Engineer: The target is the energy transducer TonB from Gluconobacter: MPQIAHLNIGPGRFVTISDQQDNTRAARLNRAVSGMPRYPQAMIDRHIEDHVTVACTIDAQGHSHDCLVQEGHYAELNQAARGYMVQASYFPAMRNGHPVSSHYRMHFNFLIPKVRNR
The starting minibinder is: VKKLTFSEAYEEFRQLMQRAYAELRNGTKSAEDLMKIVRSEFPRILRRVPGTTPQFRFNFQFMYEEFMEELEEERRRRRN

This is the structural model for those sequences.
């Protein structure tokens, strides 16, 4: 059972002095409620690895739109990465204290590290 | 050396992230210093987890990389 709810301190708690004095920031994944991406088991079984880049528009309410794979070589991994971004939640970008629509990109490293002692 | 379950490893990394947020908020450490600390601590936690699966390693790595990206963004904002 994944421990996703226990993993997140909440990016909304990640407030620095500059954030309070500078009401401008980029969009960011809301780890508390977004879960984890899935590495499709069939791709793991085939030992297929890749780096996938997905870009979405994040609206002022923190929801993704128009998600497009910008880099990726395997449909199954591209779909897993894009699917994650479509269902995830975000903190929207802020400009002068107001939430605004913005572009947001994530990199997905589908890698199978070798186990040296088994 | 104390071995960790999958659950305990996630909890240890969560606590590391929580400490990093607090130190950044309080100005105790720079984002650059915190990136160095997290980069060194991540493999130490992972090495204490026996019998990891590819799914666990992928998810754990994703969590680490996303947090490091957040710290990198904070580093860039502070370099004005």
């Amino acid at each position: 059972m994944p421990q996703i709810a226990h993993l997140n301190i909440g990016p909304g708690r990640f407030v620095t002095i500059s954030d309070q004095q500078d009401n401008t920031r980029a969009a960011r994944l809301n780890r508390a409620v977004s879960g984890m991406p899935r590495y499709p088991q069939a791709m793991i079984d085939r030992h297929i690895e890749d780096h996938v880049t997905v870009a979405c528009t994040i609206d002022a309410q923190g929801h993704s739109h128009d998600c497009l794979v910008q880099e990726g070589h395997y449909a199954e991994l591209n779909q897993a990465a894009r699917g994650y971004m479509v269902q995830a939640s975000y903190f929207p970008a802020m400009r002068n204290g107001h939430p605004v629509s913005s572009h947001y990109r994530m990199h997905f490293n589908f890698l199978i590290p070798k186990v040296r002692n088994r | 050396v104390k071995k960790l379950t999958f659950s305990e490893a996630y909890e240890e990394f969560r606590q590391l992230m929580q400490r990093a947020y607090a130190e950044l908020r309080n100005g105790t450490k720079s984002a650059e210093d915190l990136m160095k600390i997290v980069r060194s601590e991540f493999p130490r936690i992972l090495r204490r987890v026996p019998g990891t699966t590819p799914q666990f390693r992928f998810n754990f790595q994703f969590m680490y990389e996303e947090f490091m990206e957040e710290l990198e963004e904070e580093r860039r904002r502070r370099r004005n």

Analyst: All structures and binding effects here come from computational prediction, not laboratory measurement.

Engineer: Is the binder change p.Phe58Tyr expected to increase affinity for the target?

Analyst: No; a large decrease is expected. In the template, our best design so far, Phe58 on helix 3 lies against target Pro37, Arg38, Tyr39, Asn109 and Phe110. Tyrosine instead meets target Met36 and Tyr39 and hydrogen-bonds to the Pro37 backbone. The binder shifts, and its Phe62 loses target Leu29 and Tyr84, so accommodating the hydroxyl may cost packing.

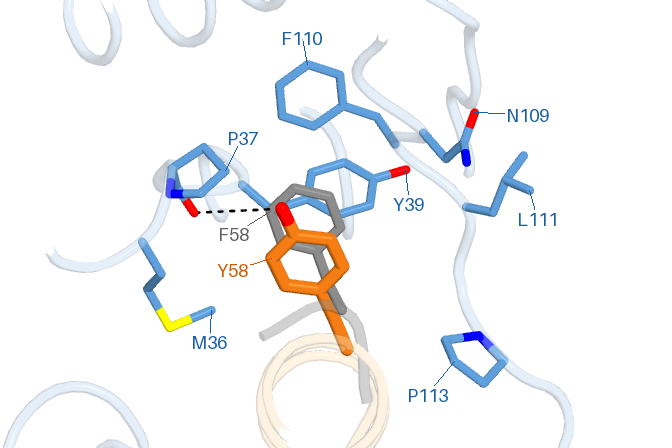
Binder change p.Phe58Tyr, with the old side chain gray, the new one orange, and target residues including Pro37, Tyr39 and Phe110 blue. Throughout, dashed lines are the polar contacts of just the one model drawn; a bond that most other predictions lack is treated as absent in the text.

Engineer: Up, down or flat: how does p.Phe58His affect binding?

Analyst: Sharply down, in the prediction. This mutant cannot be placed reliably on the target. Histidine's smaller, more polar ring may be a poor substitute for phenylalanine's packing surface.

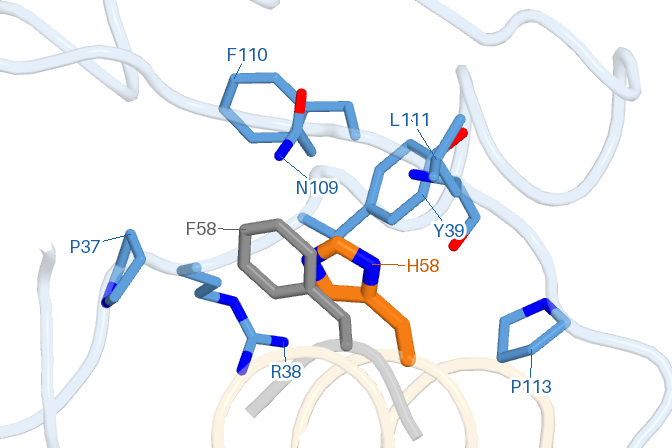
Binder change p.Phe58His with target Pro37, Tyr39 and Phe110.

Engineer: Does p.Arg14Glu make the binder less effective?

Analyst: No; it is predicted to be about equally effective. Arg14 on helix 1 rests against target Leu7, while glutamate only grazes Leu7 and Ile9. That contact seems to matter little.

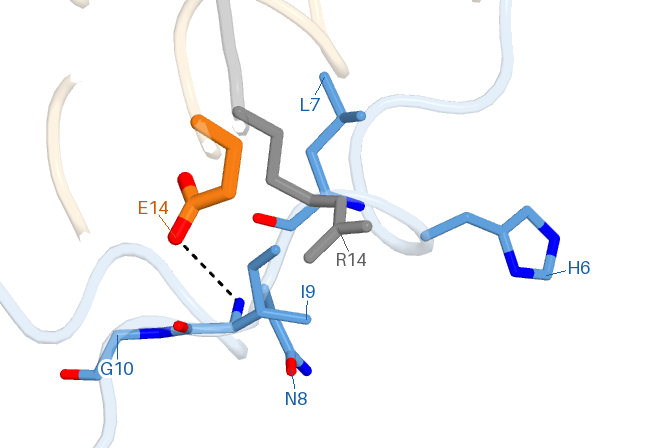
Binder change p.Arg14Glu with target Leu7 and Ile9.

Engineer: Does the p.Phe58Met mutant bind more tightly than the template?

Analyst: No, it is modelled to bind far less tightly, with no dependable bound arrangement. Methionine is hydrophobic but flexible, which suggests that the site around target Tyr39 and Phe110 also needs the shape of a flat ring.

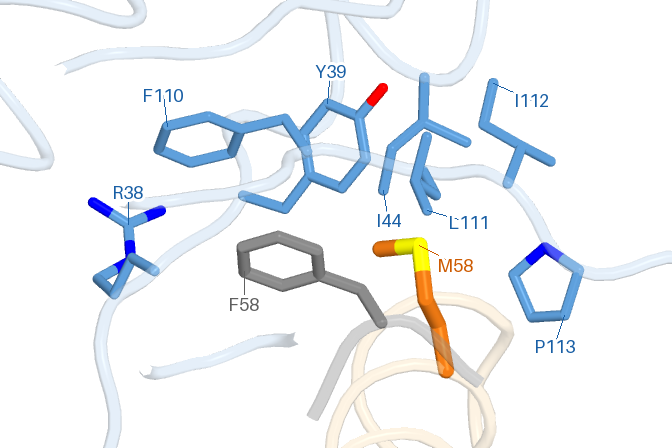
Binder change p.Phe58Met with target Arg38, Tyr39 and Phe110.

Engineer: Is p.Leu71Phe a gain, a loss or neutral for binding?

Analyst: A large predicted loss. Leu71 on helix 3 only brushes target Phe14. Phenylalanine settles against target Ile17 as the binder moves, and a backbone hydrogen bond links binder Glu66 with target Arg31. These added contacts do not explain the loss.

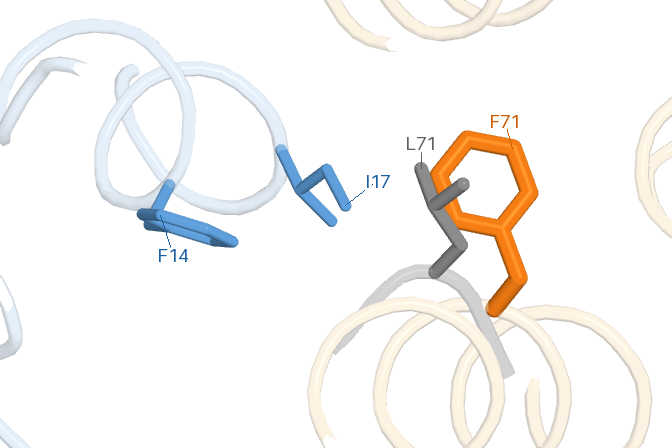
Binder change p.Leu71Phe with target Phe14 and Ile17.

Engineer: Is p.Glu66Leu expected to raise affinity?

Analyst: No; little difference is expected. Glu66 on helix 3 touches target Leu29 and forms a salt bridge with Arg31. Leucine packs against both in a shifted pose, perhaps making up for the missing charge pair.

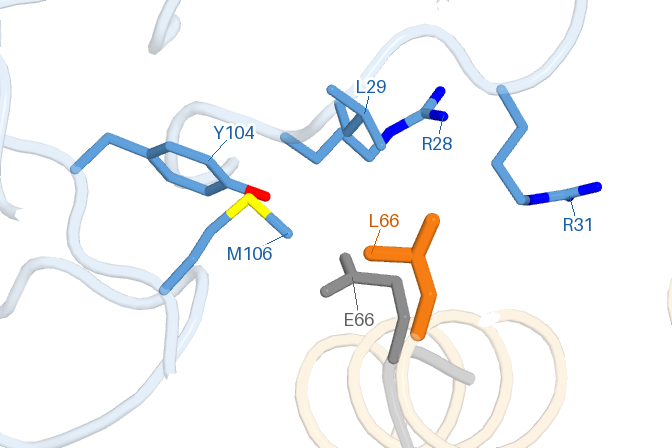
Binder change p.Glu66Leu with target Leu29 and Arg31.

Engineer: Does binding go up, go down or stay flat with p.Pro54Leu?

Analyst: Down, by the prediction. Pro54 on helix 3 contacts target Ile44 and Ile112. Leucine keeps both and adds Pro113, while the pose shifts and binder Tyr21 reaches target Val15. Proline's rigid backbone may be worth more than the extra contact.

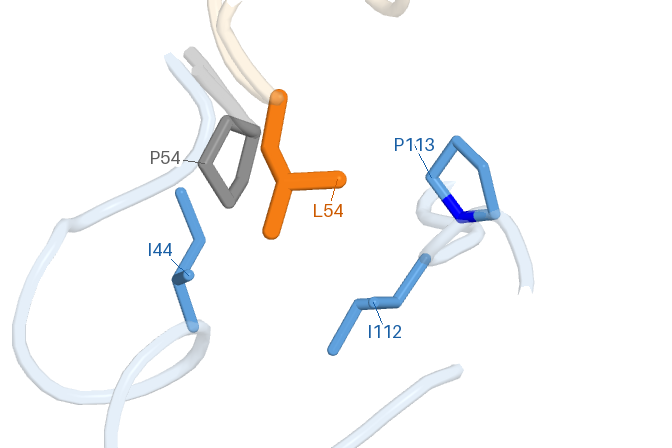
Binder change p.Pro54Leu with target Ile44, Ile112 and Pro113.

Engineer: Does p.Phe62Thr render the binder less effective?

Analyst: Yes, far less effective in the prediction, and no trustworthy pose emerges. Phe62 on helix 3 sits among target Leu29, Met36, Pro37, Tyr84, Met106 and Phe108. Small, polar threonine probably cannot fill this hydrophobic pocket.

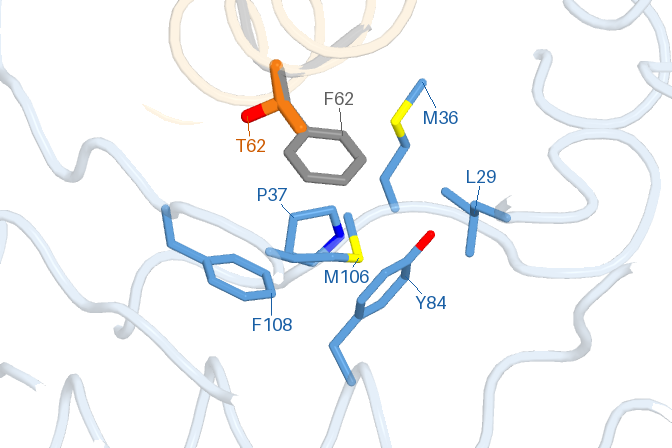
Binder change p.Phe62Thr, laid onto the template's pose, with target Leu29, Tyr84, Met106 and Phe108.

Engineer: Does the p.Tyr21Glu mutant hold the target more tightly than the template does?

Analyst: No, about as tightly, as modelled. Tyr21 on helix 1 leans on target Phe14 and hydrogen-bonds to Arg31. Glutamate keeps both partners, with a salt bridge plausibly standing in for the hydrogen bond. Binder Glu74 also pairs with target Arg25.

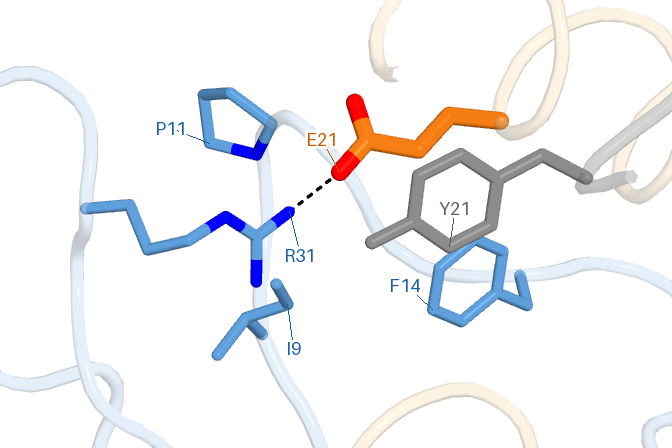
Binder change p.Tyr21Glu with target Phe14 and Arg31.

Engineer: How would you label p.Tyr21Phe: gain, loss or neutral?

Analyst: A large computed loss. Without the hydroxyl, the residue has no stable target contact, the binder shifts, and its Phe58 loses target Arg38 and Asn109. Since glutamate is tolerated, a polar group that can engage target Arg31 seems more important here than a ring.

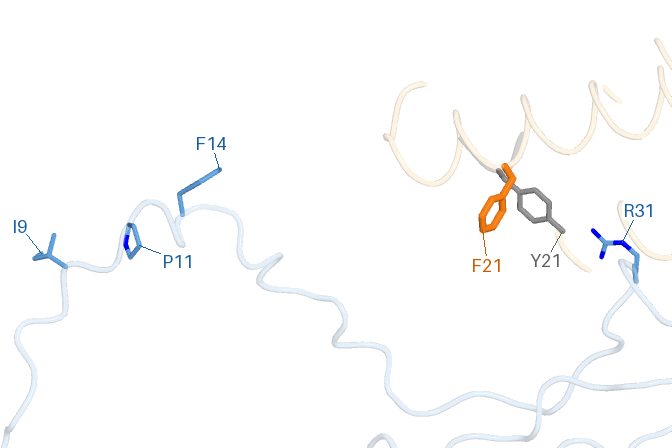
Binder change p.Tyr21Phe with target Phe14 and Arg31.

Engineer: Should we expect higher affinity from p.Glu70Leu?

Analyst: No; a steep decrease is expected. Glu70 on helix 3 contacts target Phe14 and forms a salt bridge with Arg31, whereas leucine lies against target Arg28. In the altered pose, binder Glu73 pairs with that arginine, but binder Phe58 loses target Arg38. Removing the carboxylate probably releases an anchor.

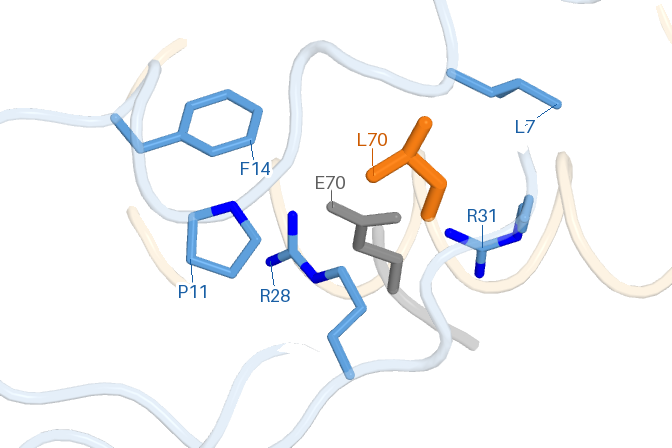
Binder change p.Glu70Leu with target Phe14, Arg28 and Arg31.

Engineer: Up, down or flat for p.Arg77Tyr?

Analyst: Essentially flat, as predicted. Arg77 on helix 3 skims target Ser18, Asp22, Thr24 and Arg25. Tyrosine packs against the last two, and the shifted binder gains a salt bridge from its Glu74 to target Arg25. More contact with this loop brings no evident benefit.

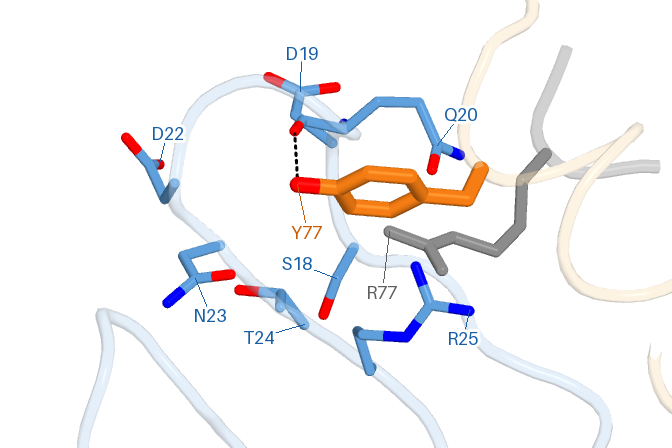
Binder change p.Arg77Tyr with target Thr24 and Arg25.

Engineer: Is the binder less effective with p.Gln55Val?

Analyst: Yes, it is predicted to be much less effective, and its placement becomes uncertain. Gln55 on helix 3 rests on target Tyr39 and hydrogen-bonds to its backbone. Valine's side chain cannot make that bond and is less suited to a helix; either could contribute.

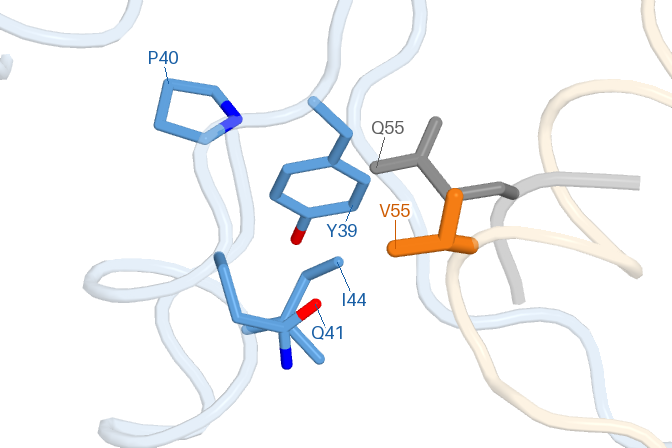
Binder change p.Gln55Val with target Tyr39, Pro40 and Ile44.

Engineer: Does p.Glu66Asn give tighter binding than the template?

Analyst: Yes, tighter binding is predicted, and this mutant becomes the template. Asparagine keeps the contact with target Leu29 and trades the Arg31 salt bridge for a hydrogen bond as the pose shifts. Like leucine, it suggests that the charge is dispensable, and its short polar side chain may let the helix seat better.

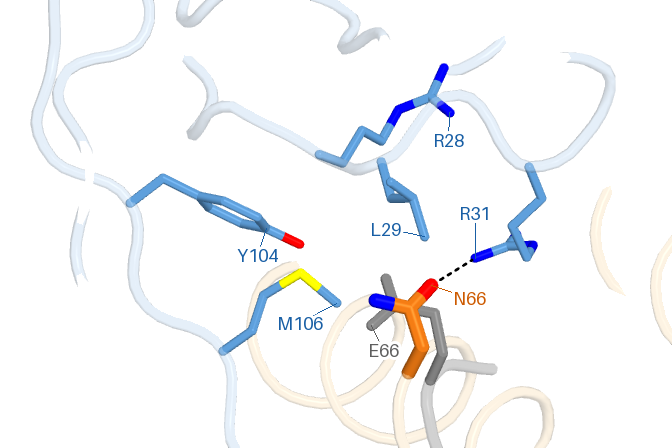
Binder change p.Glu66Asn with target Leu29, Arg31 and Tyr104.

Engineer: On that template, is p.Arg25Asp a gain, a loss or neutral?

Analyst: A predicted gain, so it joins Asn66 in the template. Binder Arg25 on helix 1 has no lasting target contact, but aspartate forms a salt bridge with target Arg28, a likely source of the benefit. The binder repositions: its Tyr21 meets target Arg28, its Phe58 target Phe108, and its Met63 target Met36. Meanwhile binder Asn66 leaves target Leu29, and binder Glu70 gives up a salt bridge to target Arg28.

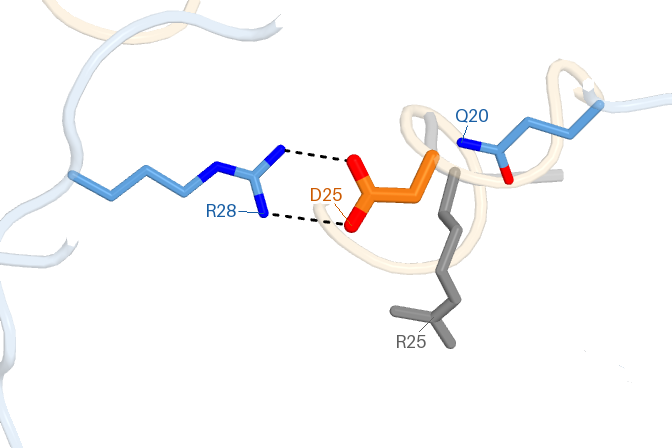
Binder change p.Arg25Asp, with the old binder laid onto the new pose, beside target Gln20 and Arg28.

Engineer: Is p.Glu70Met expected to increase affinity?

Analyst: No; a large drop is expected. Binder Glu70 now packs against target Arg28 and Tyr104, hydrogen-bonds to Tyr104 and the Leu29 backbone, and pairs with Arg31. Methionine hardly reaches Arg28, and the displaced binder also loses the salt bridge from its Glu69 to target Arg105. As with leucine, a nonpolar side chain apparently cannot replace the carboxylate.

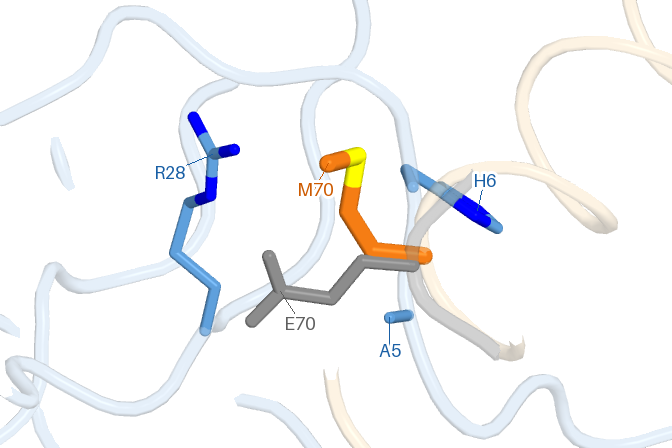
Binder change p.Glu70Met, with the old binder laid onto the new pose, beside target Ala5, His6 and Arg28.

Engineer: Is binding up, down or flat with p.Glu69Gln?

Analyst: About flat, by computation. Glu69 on helix 3 lies against target Arg105 and His107, with a salt bridge to the first and a hydrogen bond to the second. Glutamine bonds to the Arg105 backbone instead. Binder Tyr21 loses its bond to target Arg31, but binder Pro54 gains target Ile112, and binder Arg76 no longer sits near the like-charged target Arg105. These effects may cancel.

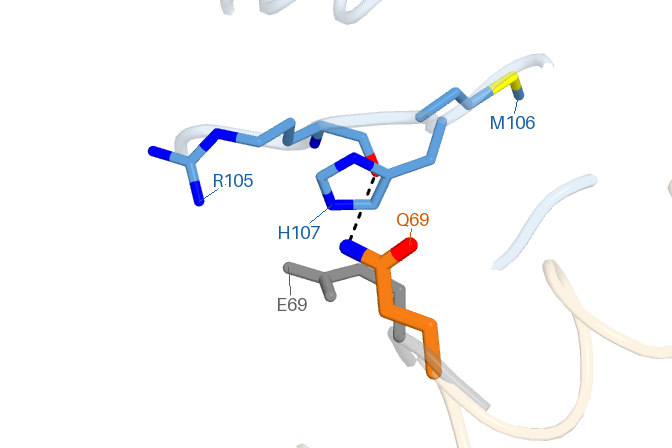
Binder change p.Glu69Gln with target Arg105, Met106 and His107.

Engineer: Does p.Asn66Gln leave the binder less effective?

Analyst: Yes, far less effective, as modelled. Binder Asn66 hydrogen-bonds to target Arg31 and Tyr104. Glutamine loses both bonds and rests on target Met106, while the pose shifts and binder Phe58 loses target Phe108. One extra methylene probably puts the amide out of register.

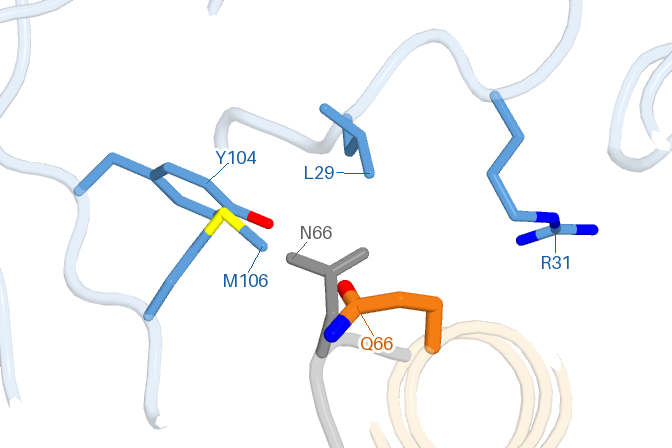
Binder change p.Asn66Gln with target Arg31, Tyr104 and Met106.

Engineer: Does p.Phe58Tyr, made on the current template, tighten binding?

Analyst: No, weaker binding is predicted. Tyrosine retains target Pro37, Tyr39, Asn109 and Phe110 but loses Arg38 and Phe108. Binder Tyr10 and Phe67 gain contacts, yet binder Phe62 again loses target Leu29, and binder Glu69 loses its salt bridge. The hydroxyl seems unwelcome in both backgrounds.

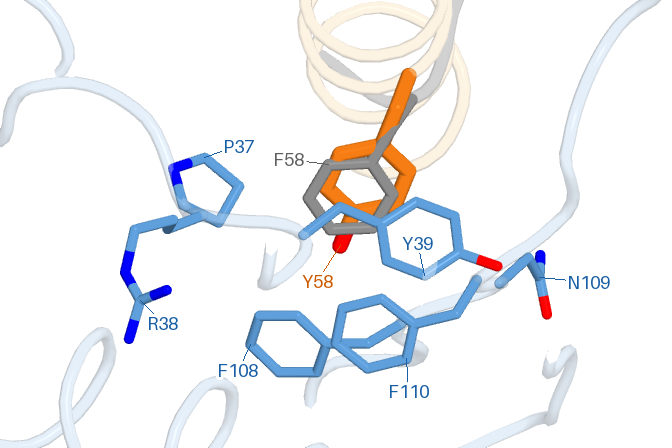
Binder change p.Phe58Tyr with target Arg38, Tyr39, Phe108 and Phe110.

Engineer: Which design is best overall?

Analyst: The one carrying p.Glu66Asn and p.Arg25Asp, which has a confidently modelled interface and is predicted to bind far better than the start: VKKLTFSEAYEEFRQLMQRAYAELDNGTKSAEDLMKIVRSEFPRILRRVPGTTPQFRFNFQFMYENFMEELEEERRRRRN

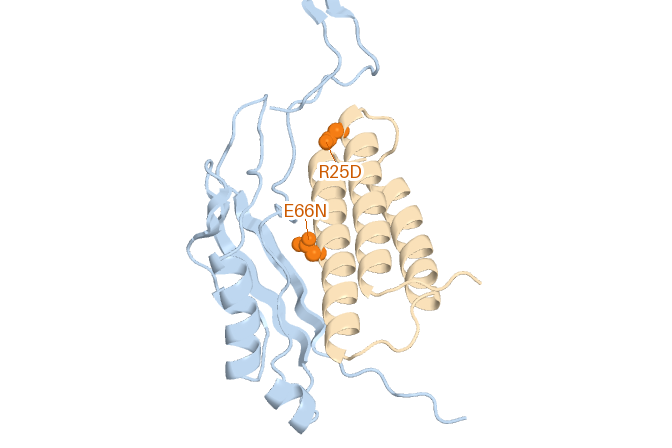
The final complex, with the target pale blue, the binder pale orange, and binder Asp25 and Asn66 as orange spheres.

Engineer: What does this target want from a binder?

Analyst: The predictions favor two phenylalanines on helix 3: Phe58 against target Pro37 to Tyr39 and strand residues Phe108 to Phe110, and Phe62 in the pocket lined by target Leu29, Tyr84 and Met106. Nearby, they favor binder Pro54, and Gln55 for its bond to the target Tyr39 backbone.

Around target Arg28, Arg31 and Tyr104, they favor acidic and polar binder residues: Asp25, Glu70, the short amide of Asn66, and a hydrogen-bonding group at position 21. Binder positions 14, 69 and 77 each tolerate the one change tried, without benefit.

They argue against replacing either phenylalanine, removing the polar groups at 21, 55 or 70, lengthening Asn66 to glutamine, or adding bulk at 54 or 71, even where that creates new contacts.